# A minibinder interface on a YwqK family antitoxin

The surface covered by the binder consisted mainly of β-strands and their adjoining loops, with aromatic and aliphatic side chains lying among lysines, glutamates and other polar residues. It belonged to a toxin-antitoxin system YwqK family antitoxin from unclassified Elusimicrobiota. All structures and effects on binding described here were computed with a structure prediction model, and none was measured.

Target sequence: MKKLIFISALLVQTCAYAEIITLKDGTRLEGAVEGEMDGVNLIRTKYGSLNIAKKDILSIGAPEIVVKEPFNTPASSAAAPADLPAGPAPEPRYTFKTVNVSTSALEKVYFENGVVTATETYDSRGTLLGLQGLVKDGSYREYYDNGNLKTEKTVINSKTSGPLRAYYPGGVLQSEAYYLDGALNGTVRVYNENARLLFEQNFRGGVPNGWFREFNETGELKSELFYADGHAAEKPKAAEAKTPEAAAAPETPDSMVTAKAVSLARGERFTFYLNNKYIARITLDRDFNLISKDGKAPDGAVKIYTKDGKLEKEFLFSKNEVVSLKIYNENGNLKNEYTFNKKGEAAKKQ

Starting minibinder, 88 residues: MYKVEIYFKTKDSVEKVEEYTDDDVEKILIKTKLLALMVFESQQELTDFVFMSFKHITEGGGDKQTLIATFTLENGEILKIEANIEKI

Computed backbone of the complex, before any changes:
Amino acid sequence: MKKLIFISALLVQTCAYAEIITLKDGTRLEGAVEGEMDGVNLIRTKYGSLNIAKKDILSIGAPEIVVKEPFNTPASSAAAPADLPAGPAPEPRYTFKTVNVSTSALEKVYFENGVVTATETYDSRGTLLGLQGLVKDGSYREYYDNGNLKTEKTVINSKTSGPLRAYYPGGVLQSEAYYLDGALNGTVRVYNENARLLFEQNFRGGVPNGWFREFNETGELKSELFYADGHAAEKPKAAEAKTPEAAAAPETPDSMVTAKAVSLARGERFTFYLNNKYIARITLDRDFNLISKDGKAPDGAVKIYTKDGKLEKEFLFSKNEVVSLKIYNENGNLKNEYTFNKKGEAAKKQ
Amino acid sequence: MYKVEIYFKTKDSVEKVEEYTDDDVEKILIKTKLLALMVFESQQELTDFVFMSFKHITEGGGDKQTLIATFTLENGEILKIEANIEKI
Repeated sequence: MKKLIFISALLVQTCAYAEIITLKDGTRLEGAVEGEMDGVNLIRTKYGSLNIAKKDILSIGAPEIVVKEPFNTPASSAAAPADLPAGPAPEPRYTFKTVNVSTSALEKVYFENGVVTATETYDSRGTLLGLQGLVKDGSYREYYDNGNLKTEKTVINSKTSGPLRAYYPGGVLQSEAYYLDGALNGTVRVYNENARLLFEQNFRGGVPNGWFREFNETGELKSELFYADGHAAEKPKAAEAKTPEAAAAPETPDSMVTAKAVSLARGERFTFYLNNKYIARITLDRDFNLISKDGKAPDGAVKIYTKDGKLEKEFLFSKNEVVSLKIYNENGNLKNEYTFNKKGEAAKKQ
Repeated sequence: MYKVEIYFKTKDSVEKVEEYTDDDVEKILIKTKLLALMVFESQQELTDFVFMSFKHITEGGGDKQTLIATFTLENGEILKIEANIEKI
């Protein structure tokens, strides 16, 4: 059987249209940040390149900062595979199969309980040519002829969103990738047949953003290079202390805004980063009153996770002010919510 | 300064997919490996890749280098990404 593989369009095309750039006037753009010069971002879109002042941008990337857009619901809610059973796997409701239809075209056929629900047609470059039917939201599985799991992915709004896992025919994990709205967003890991990590690369909005790492057969780091927005960049000094050998480590992808928390005798200090660069710091006392604030916090919601990747806290900022703080318990349920007055005094909302 | 040409090769075709220059050979090699990883991941649903490997060939004291990413399919077919690196 002859496999059709023409990937030249993938190699020269950027997958750069996966980022959502939200402007302060409410305008939303789909594209990729190509660079920054003198406080102006060059943003490439499918309609051309735009020069947008950094001060006019509200958010870039993952929709978790833009909470008013249900279609852009946070990727964490899209990750259904965490519920996989420990016993015999239930019969999959959703499956798919990829078939060559010619030397220049492929089809993905989607099934619900064995009945075709949709067919996607792709050219040899991986460009979607057409869709018949509807790809329903769900966790989809493809199998080898031997019956072993080949591929598992989650689909939301007809796009891959959340983890995509591929397996060797013998059942060993071959690769794991994370998607948001059809674009790579999170860590890609590739393994050999002995379950050893070979390659690791972080992505944001479909482009390399974070460390590329290569490992040898014994698990030792062979090479690495840091990427920022698709381009090789200077090594970030704070990230050098990471220990990536803990492969099950928190799957917190590099989001637009991240936070670190430090316990203090008088309360807790939170340091906020945009793309791993410091932007703001706040300190709360034991009653959650704002003691100090430094820097400029981005407007919107900022989620803080435990080292195990569970949602712990969520700040809401508006006009560089803390508006509210939500605190979650170990089960992921809202435990407390606080609102802040203009003096920074917290009031528990019940 | 090195001229870099990136080829995608099948048994039936050869296609140049990228051409650029760079002074840093290590960055060129890593970029080529990253490209191979992106190809590998993007094709997981479309192809039966079962193995990816790299071969690095150095000639003329480093003036001419080749990095070959080889993809082995389940049926035994071979696909390649080849970076030709030549000092200019």

The starting design engaged the target chiefly through its first helix, the following loop and its third strand. Each variant carried one substitution and was compared with the baseline, meaning the best design up to that point.

## The periphery, first helix and following loop

D12N was predicted to be tolerated, with no clear gain, and was not kept. Neither aspartate nor asparagine at this loop position made lasting contact with the target, although the binder shifted and its Lys27 left target Leu225.

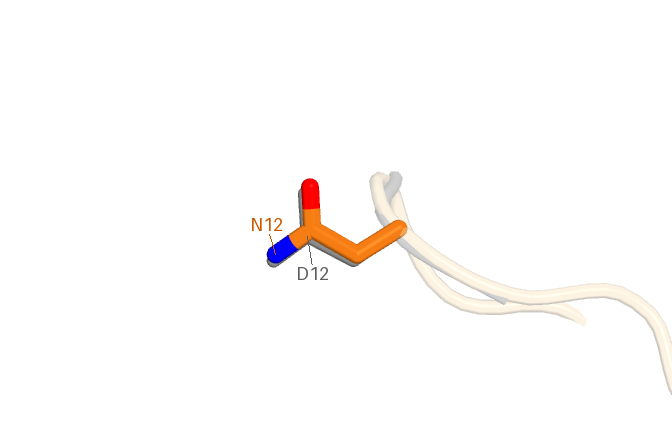
D12N, with the old binder laid onto the new pose, the old side chain gray and the new one orange; target residues, blue in close-ups, were too distant to be drawn here. Throughout, dashed lines are the polar contacts of just the one model drawn; a bond that most other predictions lack is treated as absent in the text.

The K33Y variant was expected to be a much weaker binder and was rejected. Lys33, in the binder's first helix, had formed a salt bridge with target Glu214, despite the nearby positive charge of target Lys222. The tyrosine variant could not be placed reliably, so lost charge pairing and added bulk remained only possible explanations.

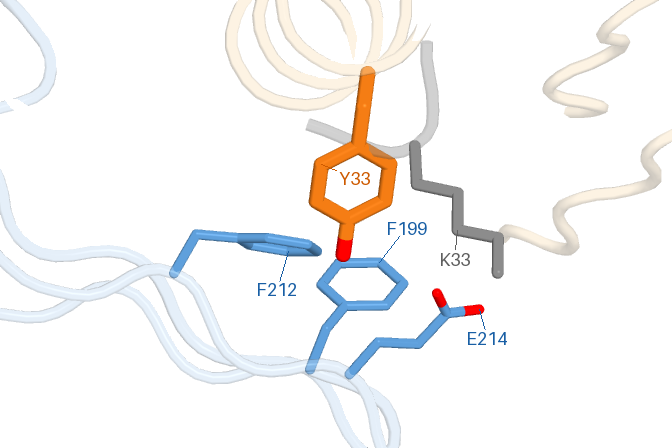
K33Y beside target Phe199, Phe212 and Glu214.

L79Q, in the fifth strand, was predicted to be neutral, and the baseline stood. Neither side chain consistently reached the target. In a shifted pose, binder Phe51 met target Tyr168 and Glu193, while binder Glu45 lost its salt bridge to target Lys108.

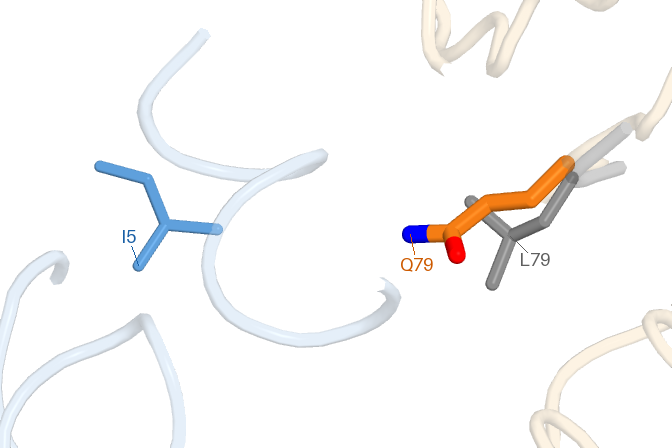
L79Q with target Ile5.

D48I was predicted to be advantageous and became the baseline. In the loop after the first helix, the aspartate's salt bridge to target Lys150 gave way to isoleucine packing against target Leu106. The binder repositioned, bringing its Lys33, Glu45 and Thr47 against target Phe212, Tyr179 and Phe96, respectively, while its Glu45 stopped pairing with target Lys108 and Lys153. The new packing may have outweighed these salt bridges, which often contribute little when exposed to water.

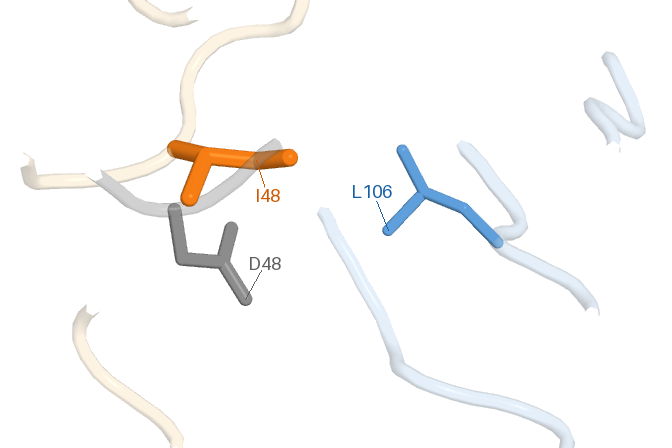
D48I near target Leu106, with the old binder superposed on the new pose.

## The helical face and the binder's strands

L34N was predicted to be severely damaging and was discarded. Leu34 of the binder's first helix had nestled among target Gln201, Pro208, Phe212 and Tyr227. After a change of pose, asparagine touched only the phenylalanine and tyrosine. A polar amide is costly to bury and was probably a poor match for this largely nonpolar site.

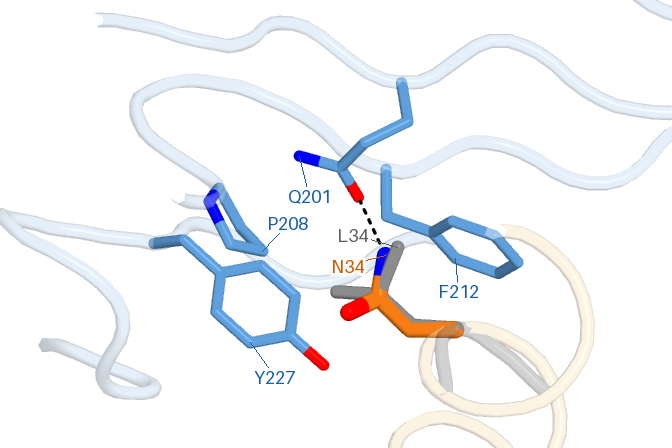
L34N among target Gln201, Pro208, Phe212 and Tyr227, with the old binder superposed on the new pose.

The V39M variant was expected to bind about as well as the baseline and was not carried forward. Valine at this helical position had no persistent partner, whereas the longer methionine reached target Phe6. That extra contact brought no evident benefit.

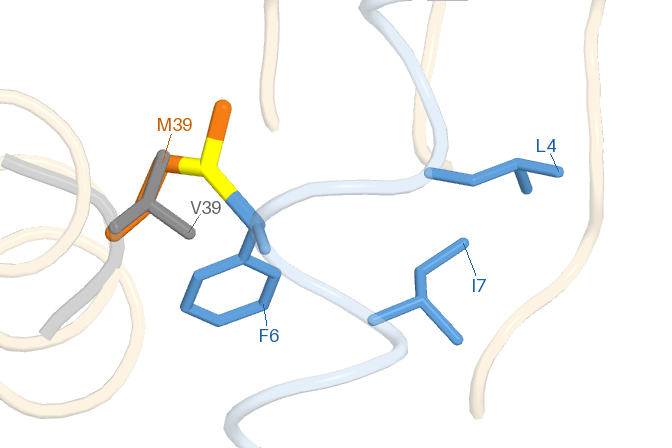
V39M near target Leu4, Phe6 and Ile7.

F54Y was predicted to be tolerated, leaving the baseline unchanged. Both rings rested against target Phe199 from the binder's third strand, suggesting that the added hydroxyl neither disturbed nor improved the aromatic contact.

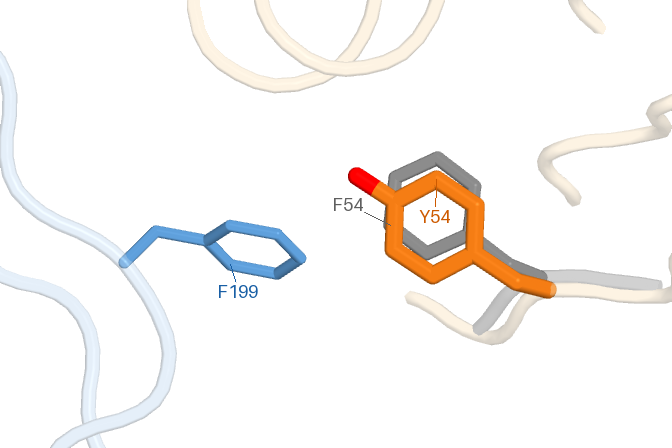
F54Y beside target Phe199.

A far weaker binder was expected from L34Y, so leucine was retained. No dependable pose emerged to show what became of the leucine's contacts with target Gln201, Pro208, Phe212 and Tyr227. Together with the asparagine variant, this suggested a site sensitive to both polarity and size, for which tyrosine was probably too large.

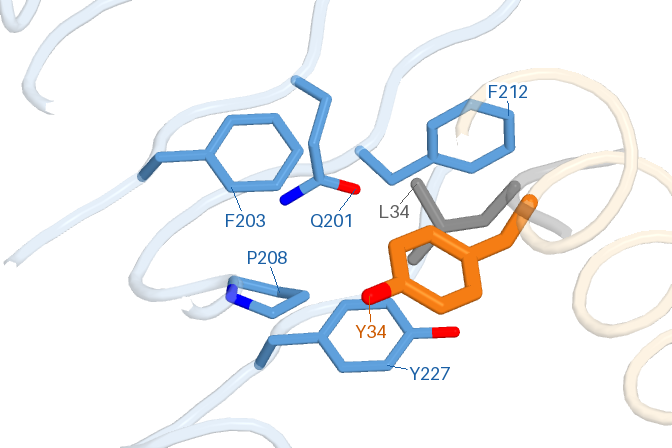
L34Y among target Gln201, Phe203, Pro208, Phe212 and Tyr227.

F8D, in the first strand, was predicted to be highly damaging and was dropped. Neither residue held a steady contact with the target, so the effect appeared indirect. As the pose changed, binder Phe40 lost target Gln174, Ser175 and Val190, although binder Phe49 gained contacts there and binder Glu45 paired with target Lys153. The new charge may have unsettled the binder's fold or placement.

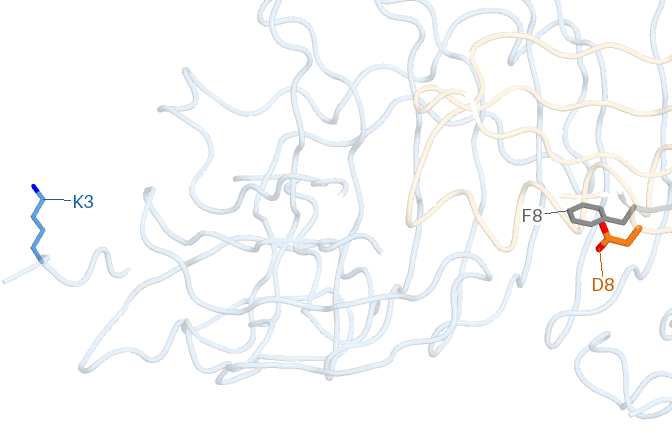
F8D with target Lys3.

## The end of the first helix and the third strand

The E45P variant was expected to be a weaker binder and was not adopted. Proline preserved the glutamate's backbone hydrogen bond to target Lys108 and its packing against target Tyr179. However, the binder moved, its Gln44 and Phe49 losing contacts with target Gln174 and its Lys33 leaving target Phe212. Proline restricts the backbone and lacks an amide hydrogen, so it may have distorted the end of the helix.

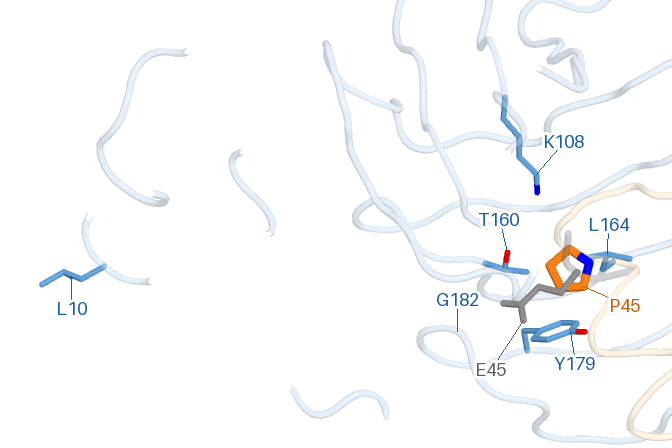
E45P with target residues including Lys108, Leu164 and Tyr179.

F51R was expected to give a stronger binder and joined D48I in the baseline. The phenylalanine, in the third strand, had only grazed target Tyr168, Gln174 and Glu193. In an adjusted pose, arginine formed a salt bridge with that glutamate. A long, positive side chain apparently suited this acidic loop residue better than a loosely placed ring.

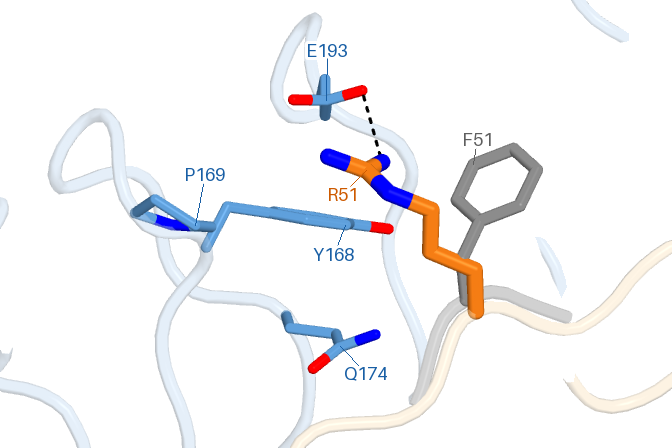
F51R near target Tyr168, Pro169, Gln174 and Glu193.

L46G was predicted to be damaging and was set aside. The leucine had packed against target Tyr122 and Gly126 from the end of the helix, while glycine offered only a backbone hydrogen bond to target Thr98. The accompanying shift added some contacts but removed the packing of binder Glu41 and Glu45 against target Tyr179. Lost nonpolar surface and a more flexible helix could both have contributed.

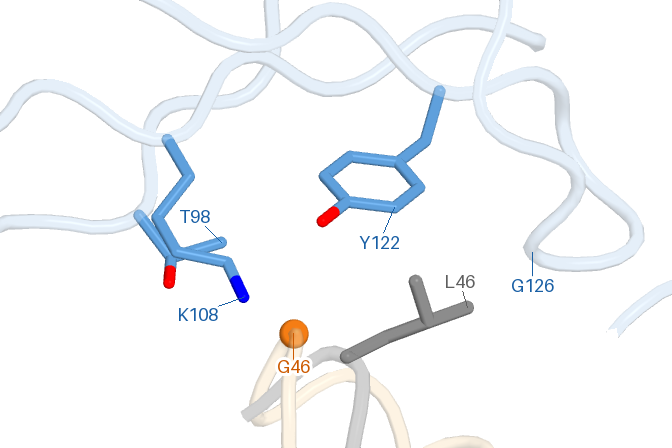
L46G with target Thr98, Lys108, Tyr122 and Gly126.

With E45D, the design was expected to be a weaker binder, and glutamate stayed. Aspartate gave up the packing against target Tyr179 but gained contacts with target Thr160 and Leu164 and salt bridges to target Lys108 and Lys153. In the altered pose, binder Phe40, Glu41 and Leu46 lost packing against target Ser175, Tyr179 and Gly126, respectively. As with proline, the cost may have come from displacing neighboring residues, and both replacements favor a helix less than glutamate does.

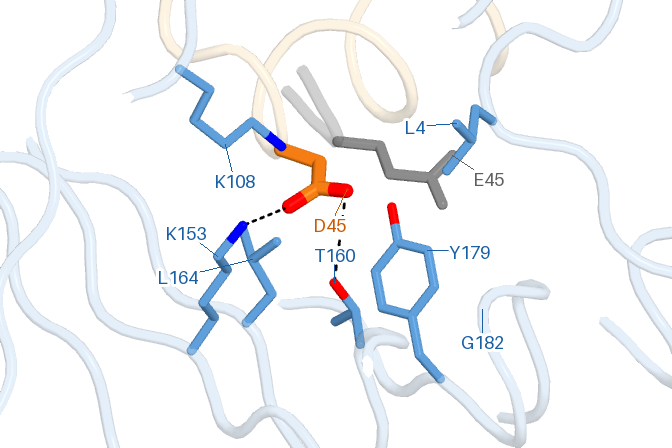
E45D with target residues including Lys108, Lys153, Thr160, Leu164 and Tyr179.

## The target's central strands and N-terminal segment

E41F was predicted to be damaging and was not kept. The helical glutamate had hydrogen-bonded to target Tyr179 and packed against it, as well as target Ala177 and Leu184. Phenylalanine reached additional target residues, Ser175, Val188 and Val190, but held the tyrosine only through a backbone hydrogen bond. Meanwhile binder Phe40 left target Gln174, and binder Phe49 left target Tyr168 and Pro169. Accommodating the ring seemingly disrupted more useful contacts.

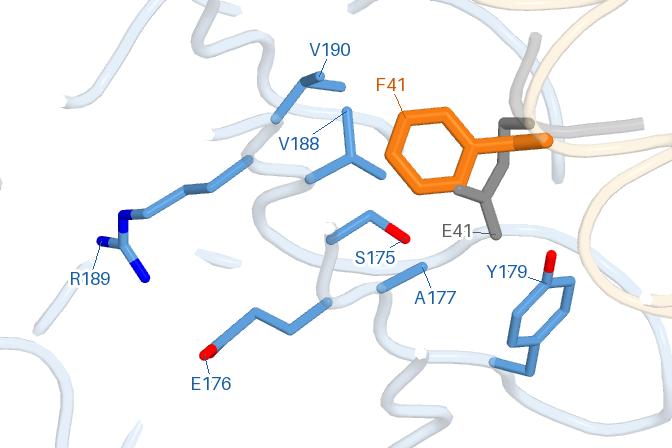
E41F with target residues including Ser175, Ala177, Tyr179, Val188 and Val190.

The F40L variant was expected to be a much weaker binder and was rejected. From the first helix, phenylalanine had spanned target Gln174, Ser175 and Val190, whereas leucine reached only the valine. The pose changed, detaching binder Thr47 from target Phe96 and Thr98 and binder Phe49 from target Tyr168, although binder Glu45 regained its salt bridges. The broad, flat ring probably seated the helix in a way that a smaller hydrophobic group could not.

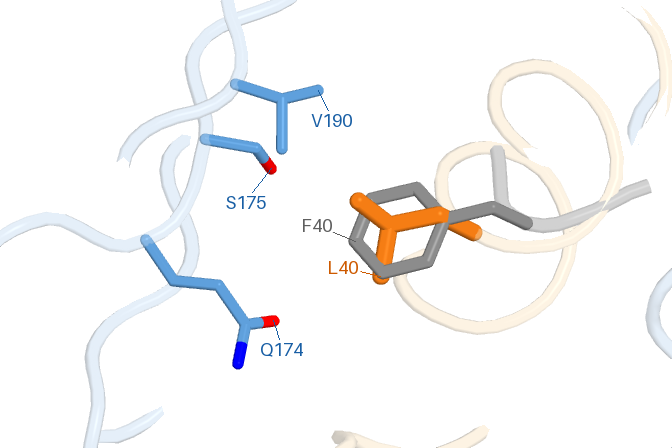
F40L beside target Gln174, Ser175 and Val190.

Q43I was predicted to be advantageous and was added to the baseline. The glutamine had no stable target contact, and isoleucine merely brushed target Phe6, but neighboring binder Gln44 gained a hydrogen bond to target Ser175. The substitution may have steadied this part of the helix, though the contacts offered only a partial explanation.

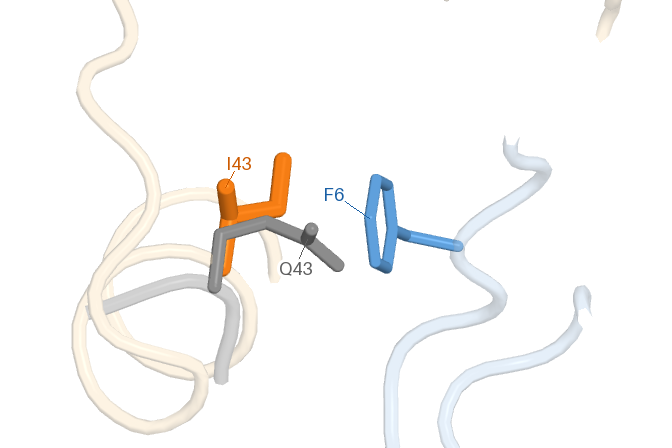
Q43I near target Phe6.

F8S was predicted to be tolerated but did not displace the baseline. The phenylalanine's faint contact with target Ile7 was exchanged for a serine contact with target Leu4. Since the ring appeared dispensable here, the damage predicted for F8D more likely reflected aspartate itself, perhaps its charge, although the two variants arose from different baselines.

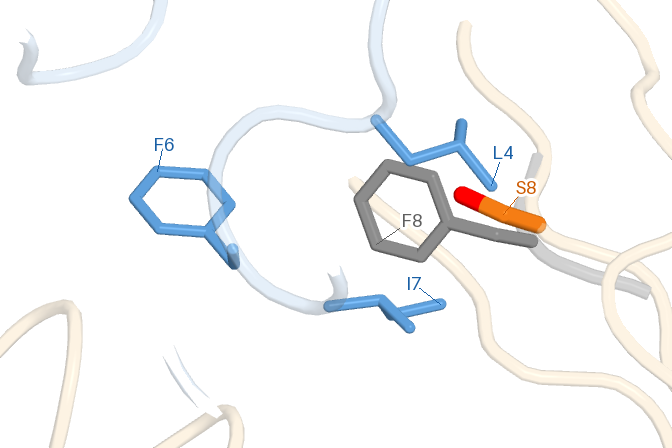
F8S near target Leu4, Phe6 and Ile7.

## The interface as a whole

The best design carried Q43I+D48I+F51R and was expected to be a much stronger binder than the start, with a confidently predicted interface.

Its sequence: MYKVEIYFKTKDSVEKVEEYTDDDVEKILIKTKLLALMVFESIQELTIFVRMSFKHITEGGGDKQTLIATFTLENGEILKIEANIEKI

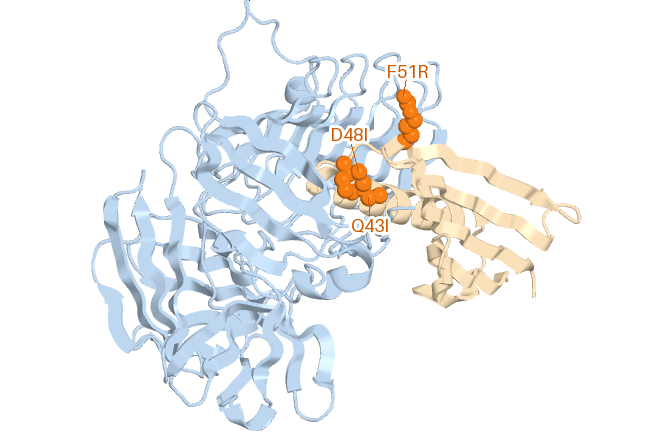
The final complex, with the target pale blue, the binder pale orange and the Q43I+D48I+F51R side chains as orange spheres.

The predictions favored a binder helix with well-fitted nonpolar side chains: Leu34 against target Pro208, Phe212 and Tyr227, Phe40 across target Gln174, Ser175 and Val190, and Leu46 against target Tyr122. Either phenylalanine or tyrosine served at binder position 54, against target Phe199. Isoleucine was preferred to the original polar residues at binder positions 43 and 48, perhaps indirectly, since neither was a principal contact in the final complex.

Charged residues were favored at specific sites: binder Lys33 opposite target Glu214, binder Arg51 opposite target Glu193, and binder Glu41 and Glu45 around target Tyr179. Within the binder, the predictions argued against tyrosine at 33, a polar or oversized residue at 34, a smaller one at 40, phenylalanine at 41, proline or aspartate at 45, glycine at 46 and aspartate at 8. Overall, they favored preserving the fit of the helix and its following loop over adding contacts that disturbed it.